Student: How can a small protein grip a surface where charged side chains surround a few nonpolar ones? That is the problem at this largely helical site on the MafI family immunity protein of Stenotrophomonas maltophilia.

The target is: MTPNGAAARCCCVTPTATVCASPPILAMTTDACARLRAIGGLLMDRLPEGRVAIALDLLDRNEIPMALDQLCSDIDECGMALSRAEYLQLCDLNTALGQPVAPATMRRLRKLDGGSA

The starting minibinder, of 70 residues, is: QTLEIPAAHDDMRDLDMVRALVRLTLRQQGRLPERADLLVRITYPSGSVAEFRAHVRLDDGALRVEVRPA

Modelled complex:
Amino acid sequence: MTPNGAAARCCCVTPTATVCASPPILAMTTDACARLRAIGGLLMDRLPEGRVAIALDLLDRNEIPMALDQLCSDIDECGMALSRAEYLQLCDLNTALGQPVAPATMRRLRKLDGGSA
Amino acid sequence: QTLEIPAAHDDMRDLDMVRALVRLTLRQQGRLPERADLLVRITYPSGSVAEFRAHVRLDDGALRVEVRPA
Repeated sequence: MTPNGAAARCCCVTPTATVCASPPILAMTTDACARLRAIGGLLMDRLPEGRVAIALDLLDRNEIPMALDQLCSDIDECGMALSRAEYLQLCDLNTALGQPVAPATMRRLRKLDGGSA
Repeated sequence: QTLEIPAAHDDMRDLDMVRALVRLTLRQQGRLPERADLLVRITYPSGSVAEFRAHVRLDDGALRVEVRPA
């Protein structure tokens, strides 16, 4: 009788050994995708429902810079209030992704910080 | 005036996705027209082609794009 059947499926012993590879571009893209998805989730019910869904769909397609640009443009067009923390996260993502969002758009988003006049 | 865009995926056909494609493409080309109406022709990996109309304007430095079927 085989002792634990889980040991018989040894295919999980090797495949995860490379998960810690950290080329800077891949690590930044994976982290940026997770951070952008988290922000999108927080904004889901504050924007028209189809808008956040489009940005998330672009993330699922690995179009991360385009997803950030789409989300920021939708926030600007809807005039949605942002917290300072939310704005700063978007700025940090914009920097990390090579400035896909135009500076003018980011300046307009700064004005949407409902906590600071 | 016609804007040619190669899409990365065959199912990028939703008007909001096309809007994102148009805005990013114009920005990458350095085009910031004060106001323009464009015929947008998208070529997909399958070889199919779709056409849309985009109204583009510059609003306080930010490019605003509205897309509709051609």

Tutor: It has to cover nonpolar surface while giving partners to the polar groups it takes out of water. All structures and binding outcomes here are computed predictions, not measurements. Each step is compared with the baseline, the best design so far.

Student: In the binder's first helix, Arg23 forms a salt bridge with target Asp69 and hydrogen bonds to Gln70 and Ser73. What does Arg23 to Gln do?

Tutor: Predicted affinity is much lower, and the binder can no longer be placed reliably. Glutamine is shorter and neutral, so it probably cannot hold that polar network together. Arg23 stays.

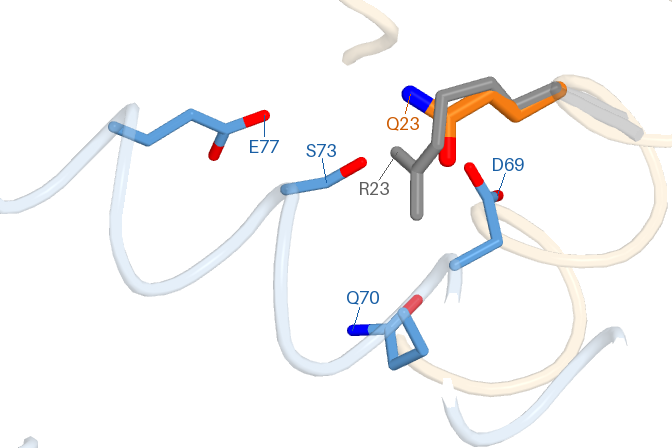
Arg23 to Gln, overlaid on the baseline pose, with the old side chain gray, the new one orange, and target Asp69, Gln70, Ser73 and Glu77 blue. Each close-up shows one of several predicted models, with close polar atoms joined by dashes; only those that persist from model to model count as bonds in the text.

Student: Binder Asp14, in a loop, only grazes target Ile54. What about Asp14 to Met?

Tutor: It ranks far worse and is dropped. No dependable binding arrangement emerges, which so slight a contact doesn't explain. Aspartate may help shape the turn into the helix.

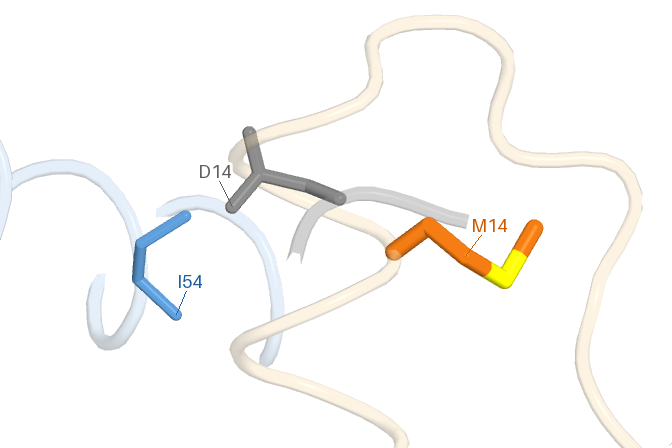
Asp14 to Met, overlaid on the baseline pose beside target Ile54.

Student: Leu24, on the binder's first helix, rests against target Met66. How does Leu24 to Tyr fare?

Tutor: The modelled interaction gets much stronger, and this becomes the baseline. Tyrosine touches target Pro65 as well as Met66. Its broad ring likely covers the nonpolar patch well enough to outweigh two losses: binder Arg19's salt bridge to target Asp74, and binder Ala20's packing against Met66 and Gln70.

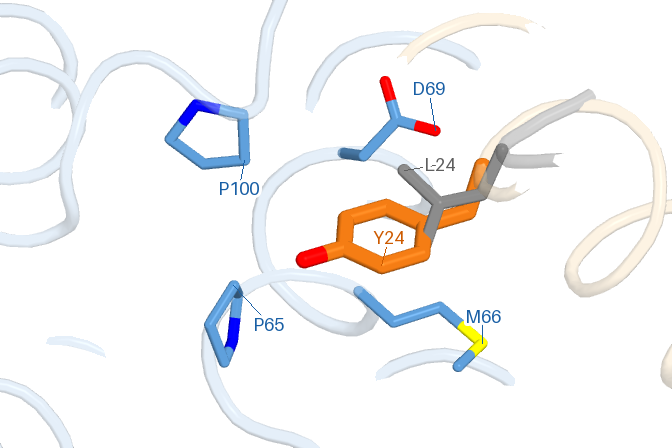
Leu24 to Tyr, with target Pro65, Met66, Asp69 and Pro100.

Student: And Ala8 to Ser, where the binder's loop just brushes target Glu63?

Tutor: That is expected to help, so Ser8 is carried forward. It forms a hydrogen bond to Glu63, plausibly because a small hydroxyl can reach the carboxylate without crowding it. Binder His9 gives up a hydrogen bond to the backbone of target Arg61.

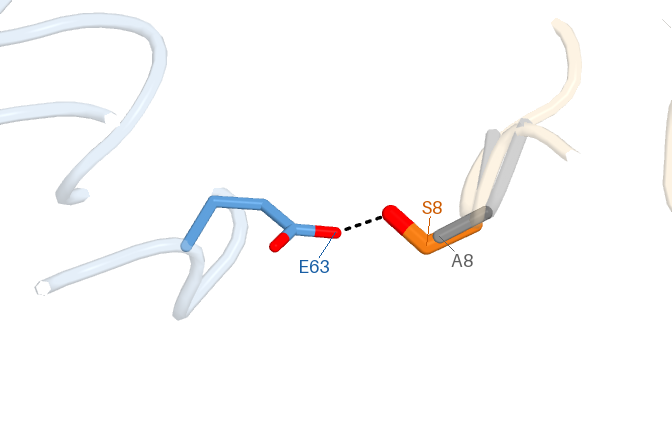
Ala8 to Ser, beside target Glu63.

Student: In the same loop, Asp11 makes a salt bridge with target Arg61. What happens with Asp11 to Glu?

Tutor: The change is predicted to destabilize the complex greatly, so Asp11 remains. Glutamate hardly reaches Arg61, binder Ser8 loses its bond to Glu63, and binder His9 comes off Arg61. With the charge unchanged, the extra carbon seems to push the loop out of register.

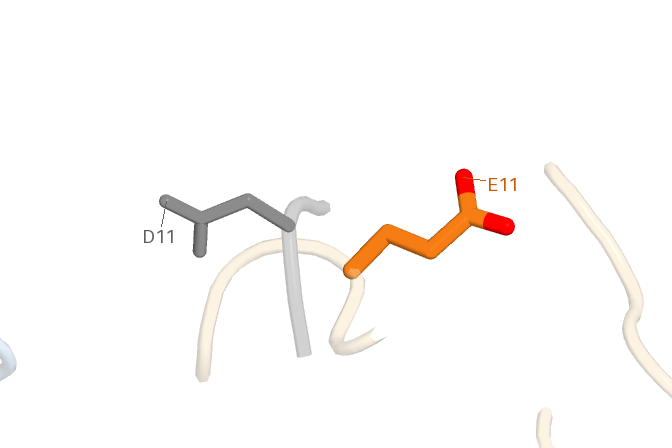
Asp11 to Glu, with the baseline binder overlaid on the new pose.

Student: Its loop neighbour Met12 lies against target Arg61. What about Met12 to Ile?

Tutor: Predicted affinity is lower, and methionine is kept. Isoleucine only skims target Arg61 and Glu63. A shorter, branched chain probably cannot lie along the arginine as flexible methionine does.

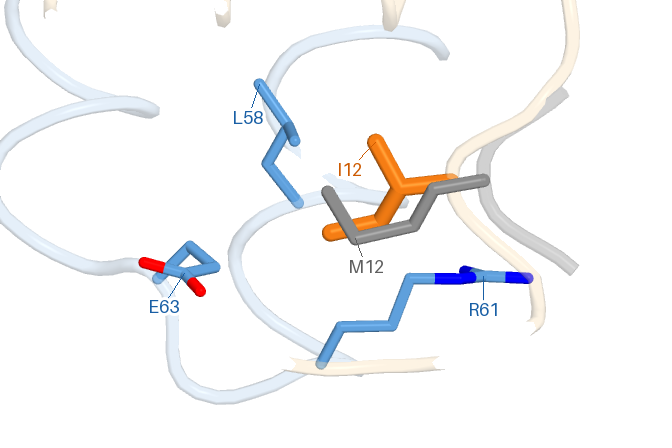
Met12 to Ile, with target Leu58, Arg61 and Glu63.

Student: In the current baseline, binder Tyr24 touches target Pro65, Met66 and Pro100. What does Tyr24 to Phe do?

Tutor: It ranks about the same, so the baseline keeps tyrosine. Phenylalanine still covers Pro65 and Met66, though not Pro100, suggesting that the ring matters more than the hydroxyl.

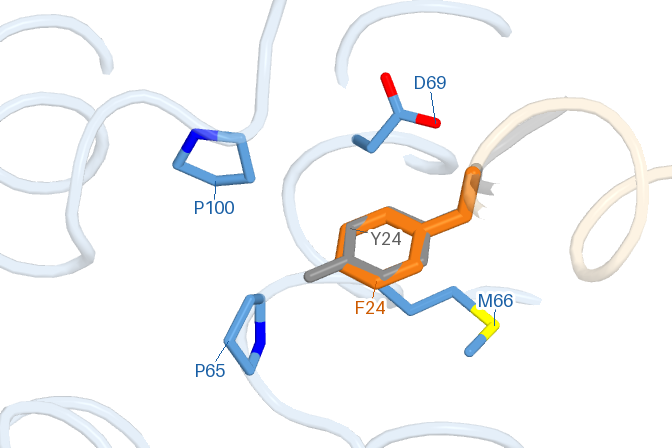
Tyr24 to Phe, with target Pro65, Met66, Asp69 and Pro100.

Student: Binder Gly61 sits in a loop between strands, scarcely touching target Ala104. How does Gly61 to Val turn out?

Tutor: It is expected to hurt badly and is left behind. Valine does pack against Ala104, but binder Arg27 loses its hydrogen bond to the backbone of target Gln99. The turn may need glycine's backbone freedom, or the added bulk may shift the binder.

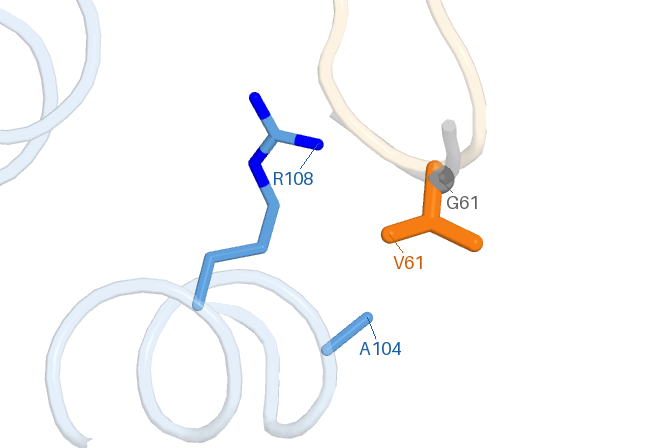
Gly61 to Val, near target Ala104 and Arg108.

Student: What about Tyr24 to His, at the helix position covering target Pro65, Met66 and Pro100?

Tutor: The modelled interaction gets weaker, so Tyr24 stays. Histidine holds only Met66. Binder Arg19 and Asp59 gain salt bridges to target Asp74 and Arg108, respectively, and binder Arg27 bonds to Pro100's backbone. Apparently these don't make up for a smaller, more polar ring on this patch.

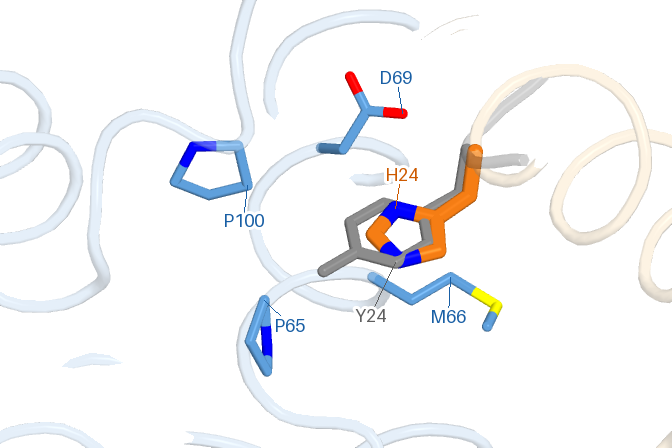
Tyr24 to His, with target Pro65, Met66, Asp69 and Pro100.

Student: Arg64, on the binder's fourth strand, forms a salt bridge with target Asp76 and touches Glu77, but sits near the target's positive Arg108. What comes of Arg64 to Leu?

Tutor: It ranks worse, and arginine is retained. Leucine makes no lasting contact with the target. Attraction to the acidic pair probably outweighs any repulsion from Arg108.

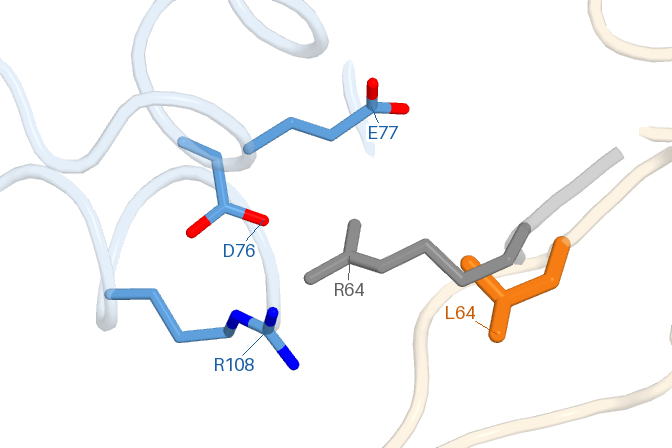
Arg64 to Leu, with target Asp76, Glu77 and Arg108.

Student: Back on the binder's first helix, Leu21 leans on target Met66. And Leu21 to Ala?

Tutor: Predicted affinity is lower, so the baseline stands. Alanine still touches Met66, but binder Met12 and Met17 lose their packing on target Arg61. Bulk here may support the neighbouring side chains.

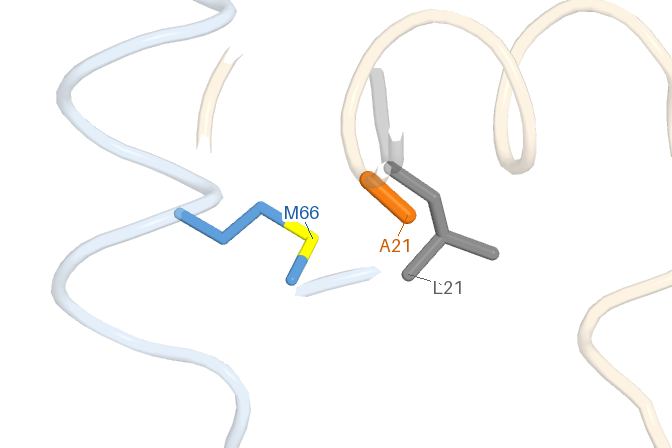
Leu21 to Ala, beside target Met66.

Student: What about Leu21 to Met, at that same contact with Met66?

Tutor: This is predicted to stabilize the complex, and Met21 joins the baseline. It also packs against Met66, while binder Arg27 gains a hydrogen bond to the backbone of target Pro100. A long, adaptable chain may seat the helix better than branched leucine or small alanine.

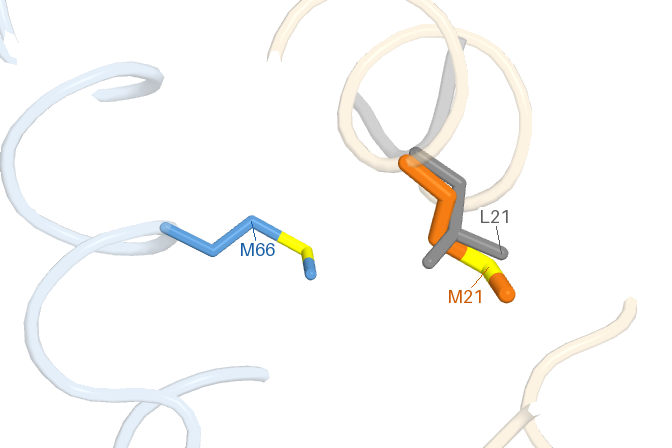
Leu21 to Met, beside target Met66.

Student: Returning to the loop's salt bridge with target Arg61, what does Asp11 to Gln do?

Tutor: It is expected to hurt and isn't kept. Glutamine touches Arg61 and hydrogen bonds to it, and binder His9 bonds to that residue's backbone, but binder Met17 loses contact with it. Neutral hydrogen bonds seem only a partial substitute for the charge pair.

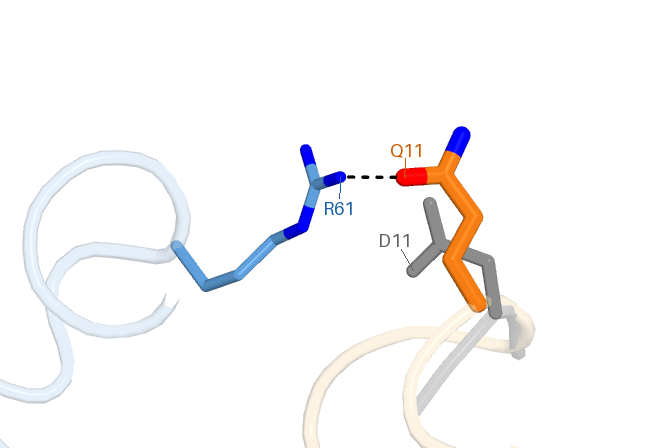
Asp11 to Gln, beside target Arg61.

Student: And Asp11 to Trp, replacing the same salt-bridge partner?

Tutor: The modelled interaction gets much weaker, leaving Asp11 in place. Tryptophan lies against Arg61, while binder His9, Met12 and Met17 all lose their packing there. Binder Met12, Met17 and Arg23 gain packing on target Met66, Ile54 and Ser73, respectively. The large ring likely displaces the cluster around Arg61 as well as removing the charge.

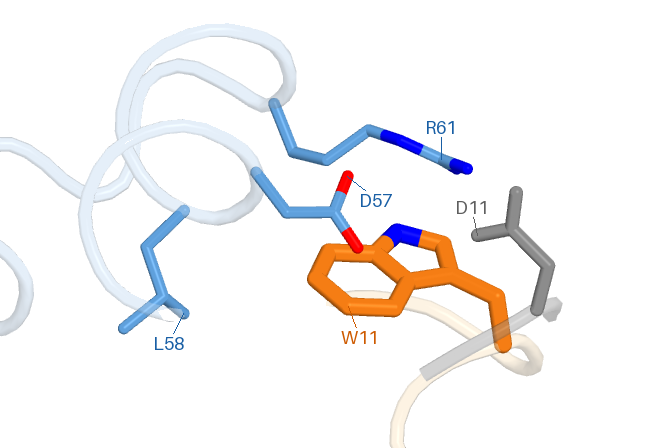
Asp11 to Trp, with target Asp57, Leu58 and Arg61.

Student: The next step is Met12 to Ala, where the loop's methionine rests on target Arg61. How does it rank?

Tutor: Far worse, so Met12 stays. Alanine makes only glancing contact with Arg61, although binder Arg23 and Arg64 gain packing on target Ser73 and Glu77. Together with isoleucine's milder loss, this suggests that reach matters here.

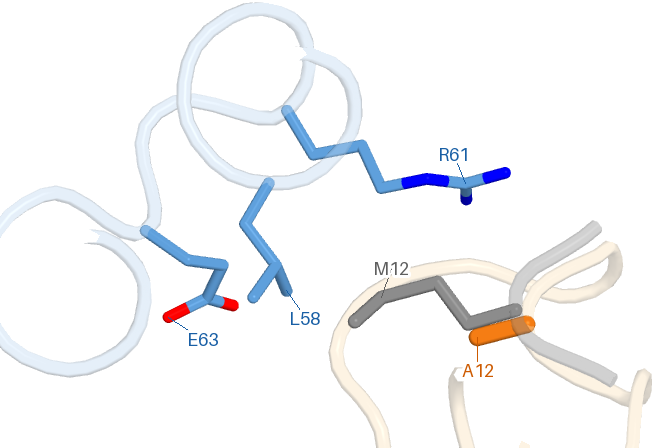
Met12 to Ala, with target Leu58, Arg61 and Glu63.

Student: With Met21 present, binder Tyr24 still covers target Pro65, Met66 and Pro100. What does Tyr24 to Phe do now?

Tutor: Predicted affinity is essentially unchanged, and tyrosine remains. Phenylalanine keeps those contacts, though binder Arg27 loses its bond to Pro100's backbone. Again the hydroxyl looks dispensable.

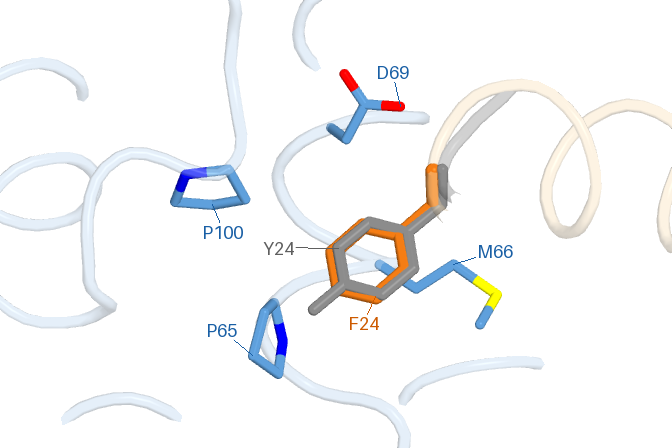
Tyr24 to Phe, among target Pro65, Met66, Asp69 and Pro100.

Student: His9, in the binder's loop, sits against target Arg61. What about His9 to Arg?

Tutor: It ranks about level and isn't adopted. Arginine keeps the packing but brings a like charge close to Arg61. Binder Met12 moves from Arg61 to target Glu63, binder Arg23 loses its bond to Ser73, and binder Ala20 and Arg64 gain packing on target Met66 and Glu77. The gains and losses may cancel.

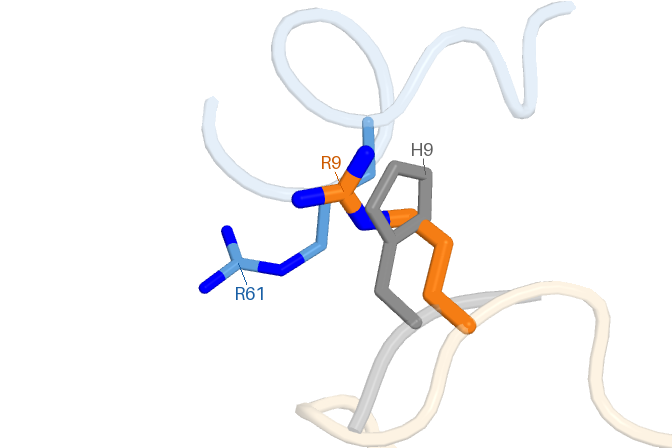
His9 to Arg, beside target Arg61.

Student: Which design is best overall?

Tutor: The one combining Ala8 to Ser, Leu21 to Met and Leu24 to Tyr. It ranks far better than the start, and its interface is predicted with confidence.

Its sequence is: QTLEIPASHDDMRDLDMVRAMVRYTLRQQGRLPERADLLVRITYPSGSVAEFRAHVRLDDGALRVEVRPA

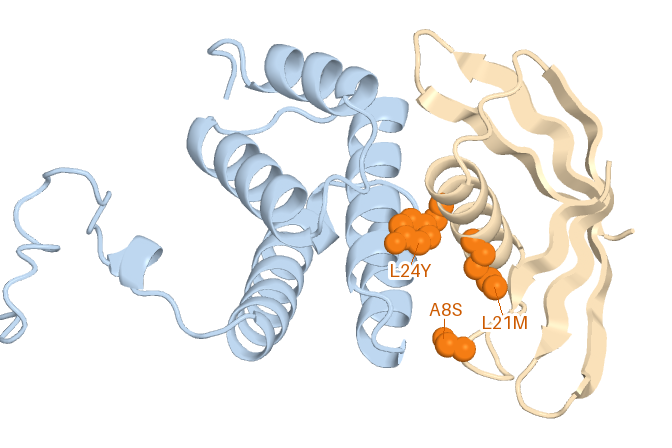
The final complex, with the target pale blue, the binder pale orange, and the changed side chains Ser8, Met21 and Tyr24 as orange spheres.

Student: So what does this target want from a binder?

Tutor: The predictions favor a nonpolar centre flanked by well-placed charges. On the binder's helix, they favor tyrosine or phenylalanine at 24 over target Pro65, Met66 and Pro100, and methionine at 21 against Met66. Binder Arg23 serves target Asp69, Gln70 and Ser73, while Arg27, never itself varied, bonds to the backbone of target Gln99 and Pro100.

Around target Arg61, they favor a short acid at binder position 11 and a long, flexible nonpolar chain at 12, with serine at 8 for target Glu63. At the other edge, arginine at 64 suits target Asp76 and Glu77.

They disfavor removing the charges at binder positions 11, 23 or 64, lengthening Asp11, shrinking the side chains at 12 or 21, and putting histidine at 24. They also argue against nonpolar bulk at binder Asp14 and Gly61: a loop residue that hardly meets the target is not necessarily free to change.